Tuning a nanobody against the lectin domain of GalNAc transferase 10

The target is the ricin B-type lectin domain of human polypeptide N-acetylgalactosaminyltransferase 10, an enzyme of mucin-type O-glycosylation. The site spans several strands and loops, and the binder is a 120-residue nanobody.

Target sequence: AAWGEIRNVGTGLCADTKHGALGSPLRLEGCVRGRGEAAWNNMQVFTFTWREDIRPGDPQHTKKFCFDAISHTSPVTLYDCHSMKGNQLWKYRKDKTLYHPVSGSCMDCSESDHRIFMNTCNPSSLTQQWLFE

Starting nanobody: EVQLVESGGGLVQPGGSLTLSCAASGFTFSEWPMAWYRQAPGKKRELVAGVSTAGFAEYMDSVKGRFTISRDNAKNSVYLQMNSLRAEDTAVYYCAAEYYTPRGGLIEYWGQGTLVTVSS

Backbone model:
């Protein structure tokens, strides 16, 4: 199934909601699977739905929030699903990129400041490679 | 012209198995999530299973462990393997292609359906 943690190949870190409200950015944090089950389940579990949006939670308990990006360099944030801005469609490609067709960009991250953001796609960049496990 | 053509329905005894197939044409199949829905007489149409373009599948609770959705992009086809069938699985089964546009709109195509009857 397409749910679990979203782990970055280049950094070994995980996408994390940080208990953020709607509109809050996703953060890059140490993976807590196997070390803090409640924290993992609450902040680092996501489902990539068959309709190709990404939601916090396991398939039975997804929240009504979706990963959202508004431009080719914006942060990735959580918004109500089915936003009229149309920024919630993601393609998980064979090169392990999370591609965002409306912006033409890929999900990237920076370990030094814990940011997850959109950037020009570079499949050779390890920070643009994600494992959905 | 978009077409989704279901096949494989029929009469089967409880505990039996069927494989439904849906052949797609008229759109770029590999770029669209696909699903099976069903509708029993007097009931609302319900999602049975869906599969993303990357092959990630989801199932309604009552069919988990018994049904398997799969897709073959080379053949422009989606399948539903139905095992351990029960009387409550009796319904018309519909193949659907669903795509949420970047603007949040839903584009969907539907087949005409194939009848599955599970009866002693």
């Amino acid at each position: 199934a397409a749910w679990g943690e979203i782990r970055n190949v280049g950094t070994g870190l995980c996408a994390d909601t940080k208990h953020g409200a709607l509109g809050s950015p996703l953060r890059l944090e140490g993976c807590v699977r196997g070390r803090g089950e409640a924290a993992w389940n609450n902040m680092q579990v996501f489902t990539f739905t068959w309709r190709e949006d990404i939601r916090p939670g396991d398939p039975q308990h997804t929240k009504k929030f979706c990963f959202d990006a508004i431009s080719h360099t914006s942060p990735v944030t959580l918004y109500d699903c089915h936003s009229m801005k149309g920024n919630q469609l993601w393609k998980y490609r064979k090169d392990k990129t999370l591609y965002h067709p409306v912006s033409g960009s890929c999900m990237d991250c920076s370990e030094s400041d814990h940011r997850i953001f959109m950037n020009t796609c570079n499949p050779s960049s390890l920070t643009q490679q994600w494992l959905f496990e | 012209e978009v077409q989704l053509v279901e096949s494989g329905g029929g009469l089967v005894q409880p505990g039996g198995s069927l494989t439904l197939s849906c052949a797609a044409s008229g759109f770029t199949f590999s770029e669209w999530p696909m699903a099976w829905y069903r509708q029993a007489p007097g009931k609302k149409r319900e999602l049975v299973a869906g599969v993303s373009t990357a092959g990630f599948a989801e199932y309604m609770d009552s069919v988990k462990g018994r049904f398997t959705i799969s897709r073959d992009n080379a053949k422009n086809s989606v399948y539903l393997q139905m095992n351990s069938l029960r009387a409550e699985d009796t319904a018309v089964y519909y193949c659907a292609a669903e795509y949420y546009t970047p603007r949040g709109g839903l584009i969907e195509y539907w087949g005409q359906g194939t009848l599955v009857t599970v009866s002693s």

Numbering runs sequentially along each chain, with no antibody scheme. All structures and binding outcomes here come from computation rather than measurement.

The site centres on target W50, R51 and E52. At the start, binder P33, A35, L47, S52, E58 and E98 surround W50, while binder Y37 hydrogen-bonds to R51 and binder T53 to E52. Every swap is in the nanobody, and each variant is compared with the parent sequence, meaning the best design so far.

1. Q: Does predicted binding rise after E31→D and P102→N? A: No, it falls. In the parent sequence, E31 in CDR1 grazes target K91, and P102 in CDR3 rests on target V102. The variant cannot be placed reliably on the target. Losing proline's rigid, nonpolar ring may matter, but either swap could be responsible.

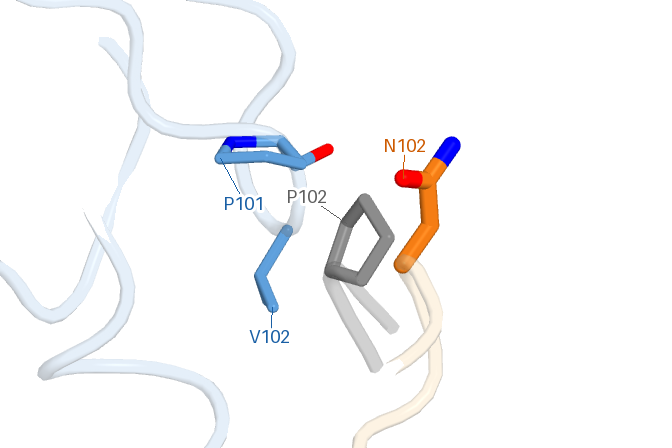
P102→N near target P101 and V102, with the parent overlaid on the variant's pose; close-ups show old side chains in gray, new ones in orange and target residues in blue. Only one of the repeated predictions is pictured each time, with dashes for its possible hydrogen bonds; some don't hold up in repeat predictions, and the text doesn't count them.

2. Q: Claim: the Y100→W variant binds better than the parent sequence. Agree or disagree? A: Disagree; it is predicted to be about equal. In CDR3, tyrosine lies against target R51, whereas the larger tryptophan meets target S83. Binder P102 picks up target P101, but CDR2 gives up contacts with target E52 and Y92, including a backbone hydrogen bond from binder T53. Gains and losses plausibly cancel, and the swap is not kept.

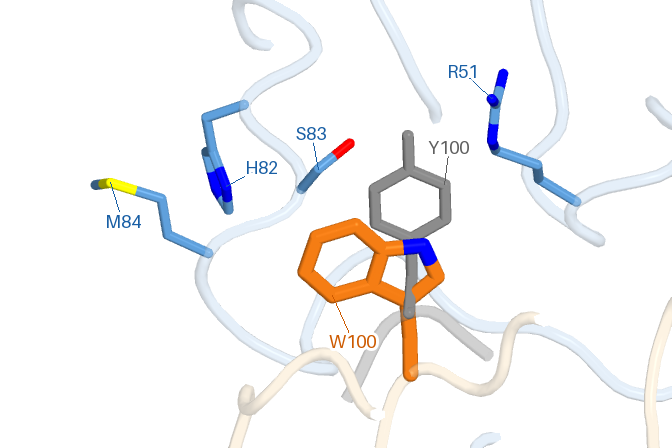
Y100→W with target R51, H82, S83 and M84.

3. Q: What are S52→H and G104→H likely to do to binding? A: Diminish it, the prediction says. Binder S52 in CDR2 nestles against target W50 and E52, while G104 in CDR3 skims target S83 and G86. No dependable bound arrangement emerges for the variant. Histidine may crowd the serine's niche or restrict a loop that needs glycine's flexibility; this pair cannot tell us which.

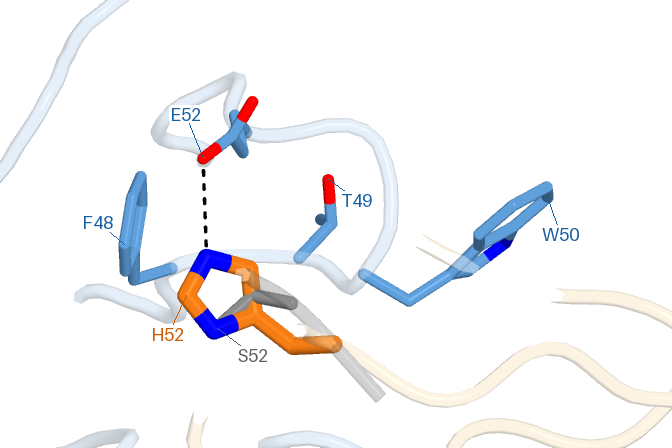
S52→H with target F48, T49, W50 and E52.

4. Q: Would the W32→F variant be preferred over the parent sequence for engaging the target? A: No, the parent sequence is predicted to bind better. W32 in CDR1 has no lasting target contact, and the variant's placement is uncertain, so contacts do not explain the loss. The larger ring might help support the binder's own loops in this background.

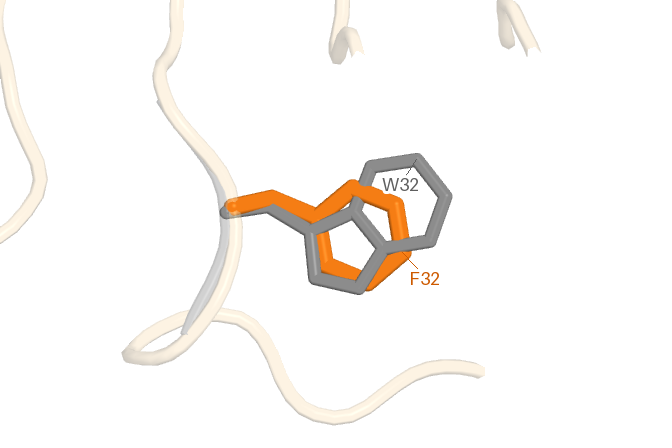
W32→F, with the parent overlaid on the variant's pose and no target residue near enough to draw.

5. Q: Determine whether binding rises after E31→W. A: No, predicted binding falls. A negative CDR1 side chain at the fringe of target K91 becomes a bulky, neutral one, and the variant finds no convincing pose. Lost charge attraction is one possibility, though the variant carrying D31 keeps the charge and also falls, alongside a second swap.

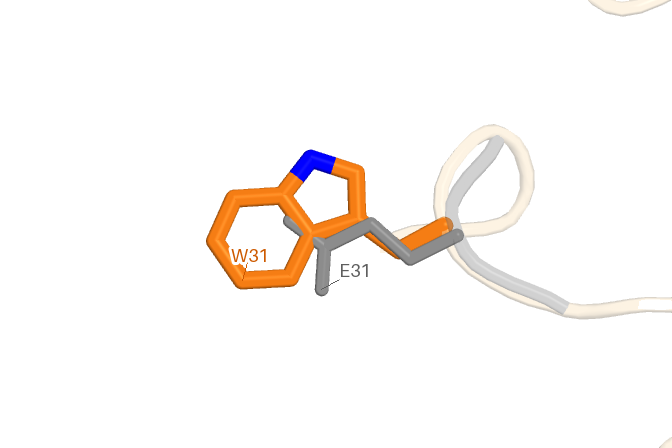
E31→W, with no target residue within drawing range.

6. Q: Claim: the E58→Y variant is a better binder than the parent sequence. Agree or disagree? A: Disagree; it is computed to bind worse. E58 in CDR2 lies along target T49 and W50. An aromatic ring might seem a natural partner for tryptophan, but the resulting complex is too uncertain to read. Perhaps the slender, flexible glutamate fits where a rigid ring cannot.

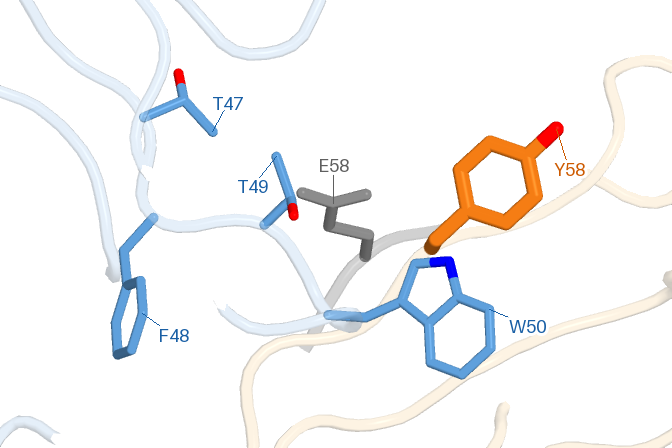
E58→Y with target T47, F48, T49 and W50.

7. Q: What is combining W32→F with Y100→W likely to do to binding? A: Enhance it slightly, by prediction. Position 32 still makes no stable target contact. Position 100 leaves target R51 for S83, M84 and L89, where methionine and leucine offer the broad indole ring a greasy surface. Neither swap helps alone, so the gain appears to need both; F32 may let CDR3 settle differently. Both enter the parent sequence.

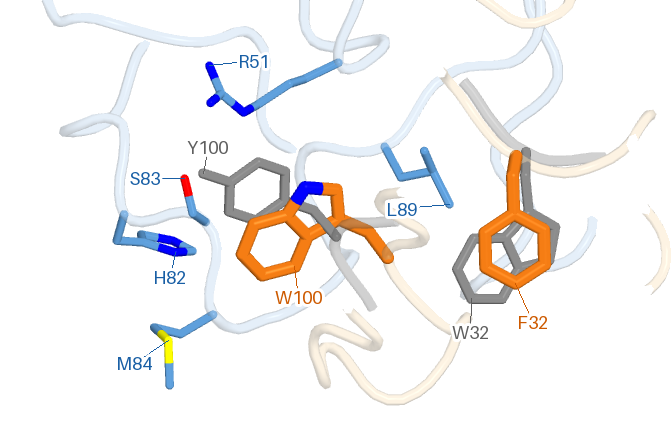
Y100→W and W32→F with target R51, H82, S83, M84 and L89.

8. Q: Would a variant with E98→M and W100→L be preferred over the parent sequence? A: No, the parent sequence is expected to bind better. E98 in CDR3 presses on target W50 and forms a salt bridge with target R51; neutral methionine merely brushes W50. L100 retains target S83 and M84 but misses L89. Binder Y37 also loses its hydrogen bond to R51, while binder K64 gains one to target Q60. Stripping R51 of its polar partners is a plausible cost, though the smaller leucine may share the blame.

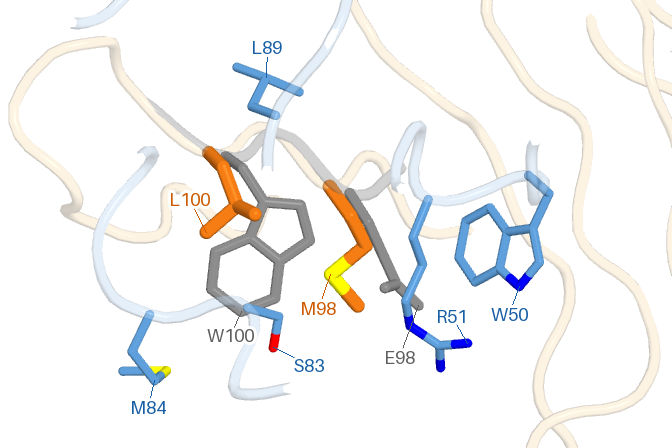
W100→L and E98→M with target W50, R51, S83, M84 and L89.

9. Q: Determine whether binding rises after P33→I. A: Yes, predicted binding rises sharply. Proline in CDR1 touches target W50 and E52; isoleucine keeps both and adds R51. Its branched hydrocarbon probably fills the centre of the site more completely, meeting the tryptophan ring and the nonpolar stems of the charged residues. Binder W100 loses touch with target L89, apparently an affordable price. I33 is carried forward.

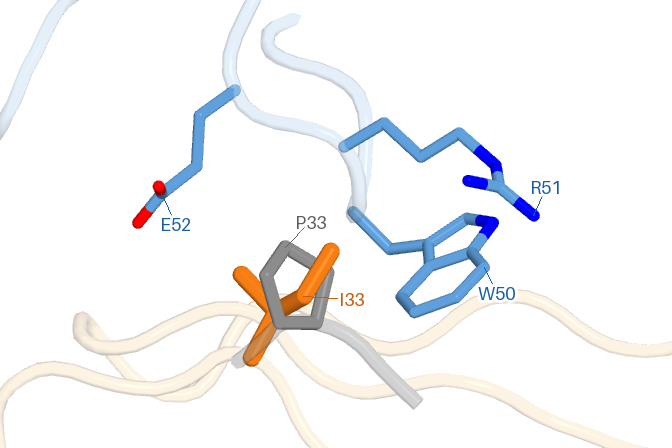
P33→I with target W50, R51 and E52.

10. Q: Claim: the R103→K variant outbinds the parent sequence. Agree or disagree? A: Disagree; modelled binding is about equal. Both side chains are positive, and neither engages the target consistently from this CDR3 position. Binder E58 gains contact with target A1, and binder W100 with target L89, without evident benefit. R103 stays.

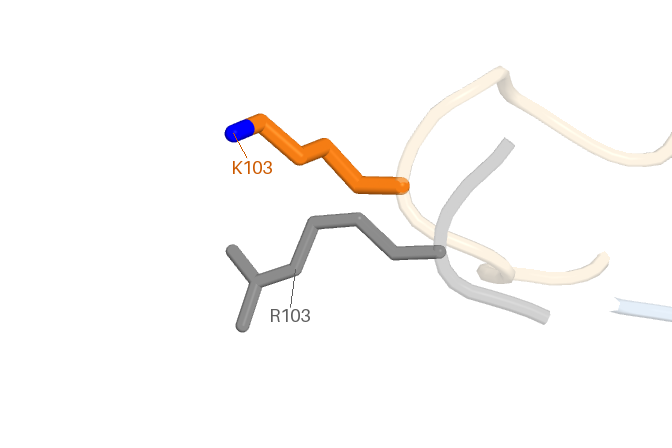
R103→K, with no target residue close enough to show.

11. Q: What are I33→W and E58→A likely to do to binding? A: They are predicted to diminish it greatly. In the parent sequence, I33 spans target W50, R51 and E52, while E58 lies on target T49 and W50 and hydrogen-bonds to the W50 backbone. The variant has no trustworthy pose. Tryptophan may overfill the centre, and alanine lacks glutamate's reach and polar tip, but their effects are not separated here.

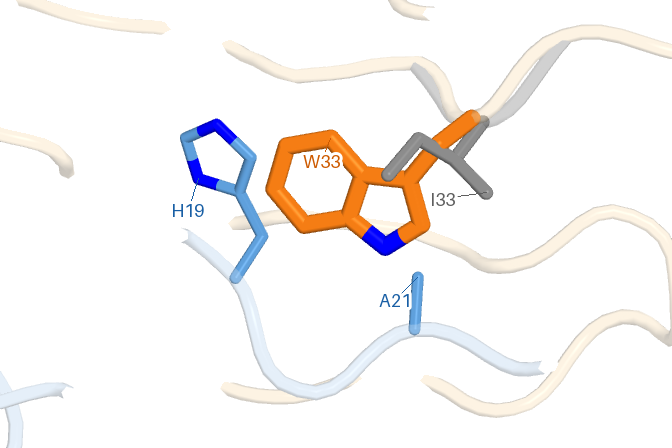
I33→W with target H19 and A21, the parent overlaid on the variant's pose.

12. Q: Would the I33→F variant be preferred over the parent sequence? A: No, the parent sequence is predicted to bind far better. Isoleucine's fit against target W50, R51 and E52 gives way to an ill-defined complex. Phenylalanine is hydrophobic too, so size and shape are the likely problem, which also fits the variant carrying W33.

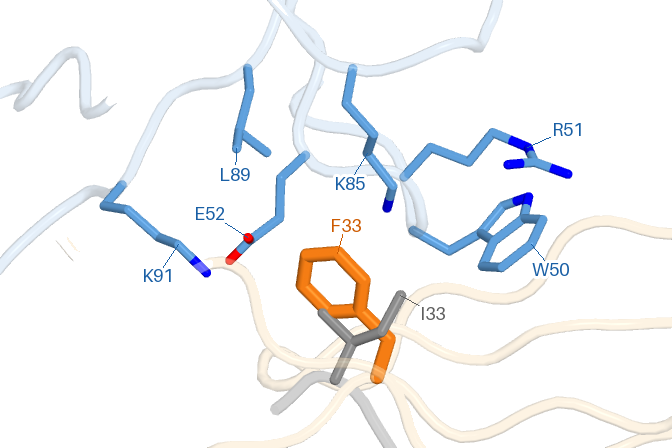
I33→F with target W50, R51, E52, K85, L89 and K91.

13. Q: Determine whether binding rises after L106→K. A: Yes, computed binding rises. Neither leucine nor lysine holds a persistent target contact from this CDR3 position, so contacts leave the gain unexplained. A charged side chain may suit solvent better or shift the loop's shape. K106 joins the parent sequence.

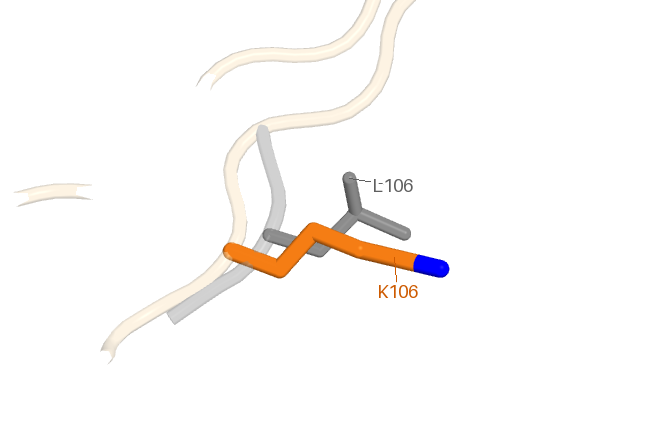
L106→K, with no target residue near enough to appear.

14. Q: Claim: the P102→N variant binds better than the parent sequence. Agree or disagree? A: Disagree; it is predicted to bind worse. Proline only grazes target P101 and V102, whereas asparagine sits against P101. Since firmer contact does not help, proline's value may lie in constraining CDR3, consistent with the first variant.

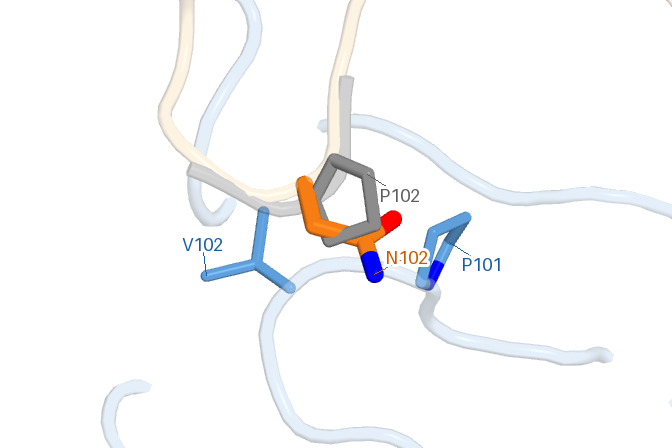
P102→N with target P101 and V102.

15. Q: What are A54→N and P102→L likely to do to binding? A: Diminish it greatly, according to the prediction. A54 in CDR2 leans on target Y92; asparagine instead hydrogen-bonds to that residue's backbone, and binder F56 loses its contact with Y92. L102 settles on target V102, and binder W100 gains target S83, G86 and L89. Poorer packing around Y92 or a looser CDR3 could outweigh these additions, but neither swap is tested alone.

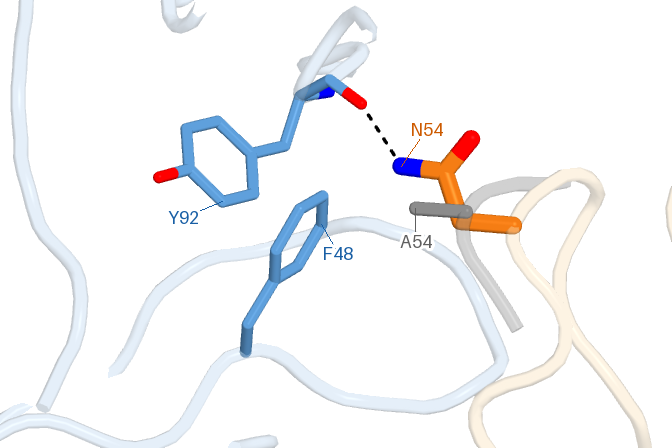
A54→N with target F48 and Y92.

The best design overall is variant 13, carrying W32→F, P33→I, Y100→W and L106→K. It is predicted to bind far better than the start, with moderate confidence in its modelled interface.

Final nanobody: EVQLVESGGGLVQPGGSLTLSCAASGFTFSEFIMAWYRQAPGKKRELVAGVSTAGFAEYMDSVKGRFTISRDNAKNSVYLQMNSLRAEDTAVYYCAAEYWTPRGGKIEYWGQGTLVTVSS

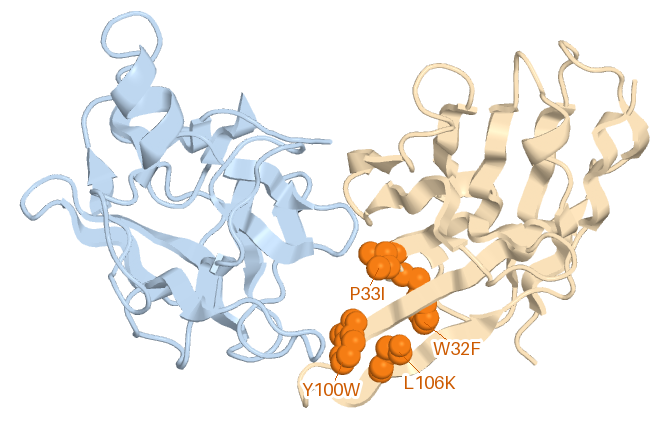
The final complex, with the target pale blue, the binder pale orange and side chains that differ from the start as orange spheres.

So what does this target want? The predictions favor a close fit around target W50, R51 and E52, above all from a branched aliphatic side chain, isoleucine, at binder position 33. Binder A35, L47, S52 and E58 complete the surround of W50, while binder Y37 and T53 supply hydrogen bonds to R51 and E52, respectively. At the flanks, small A54 and aromatic F56 of the binder cover target Y92, and binder W100, modestly favored when paired with F32, ends up against target M84 and K85.

The predictions also favor binder P102 and K106 despite little or no direct contact. Keeping binder E98 seems prudent, although its salt bridge is not among the final contacts. They disfavor aromatic bulk at binder positions 31, 58 and especially 33, and they caution against assuming that an added contact means a better design.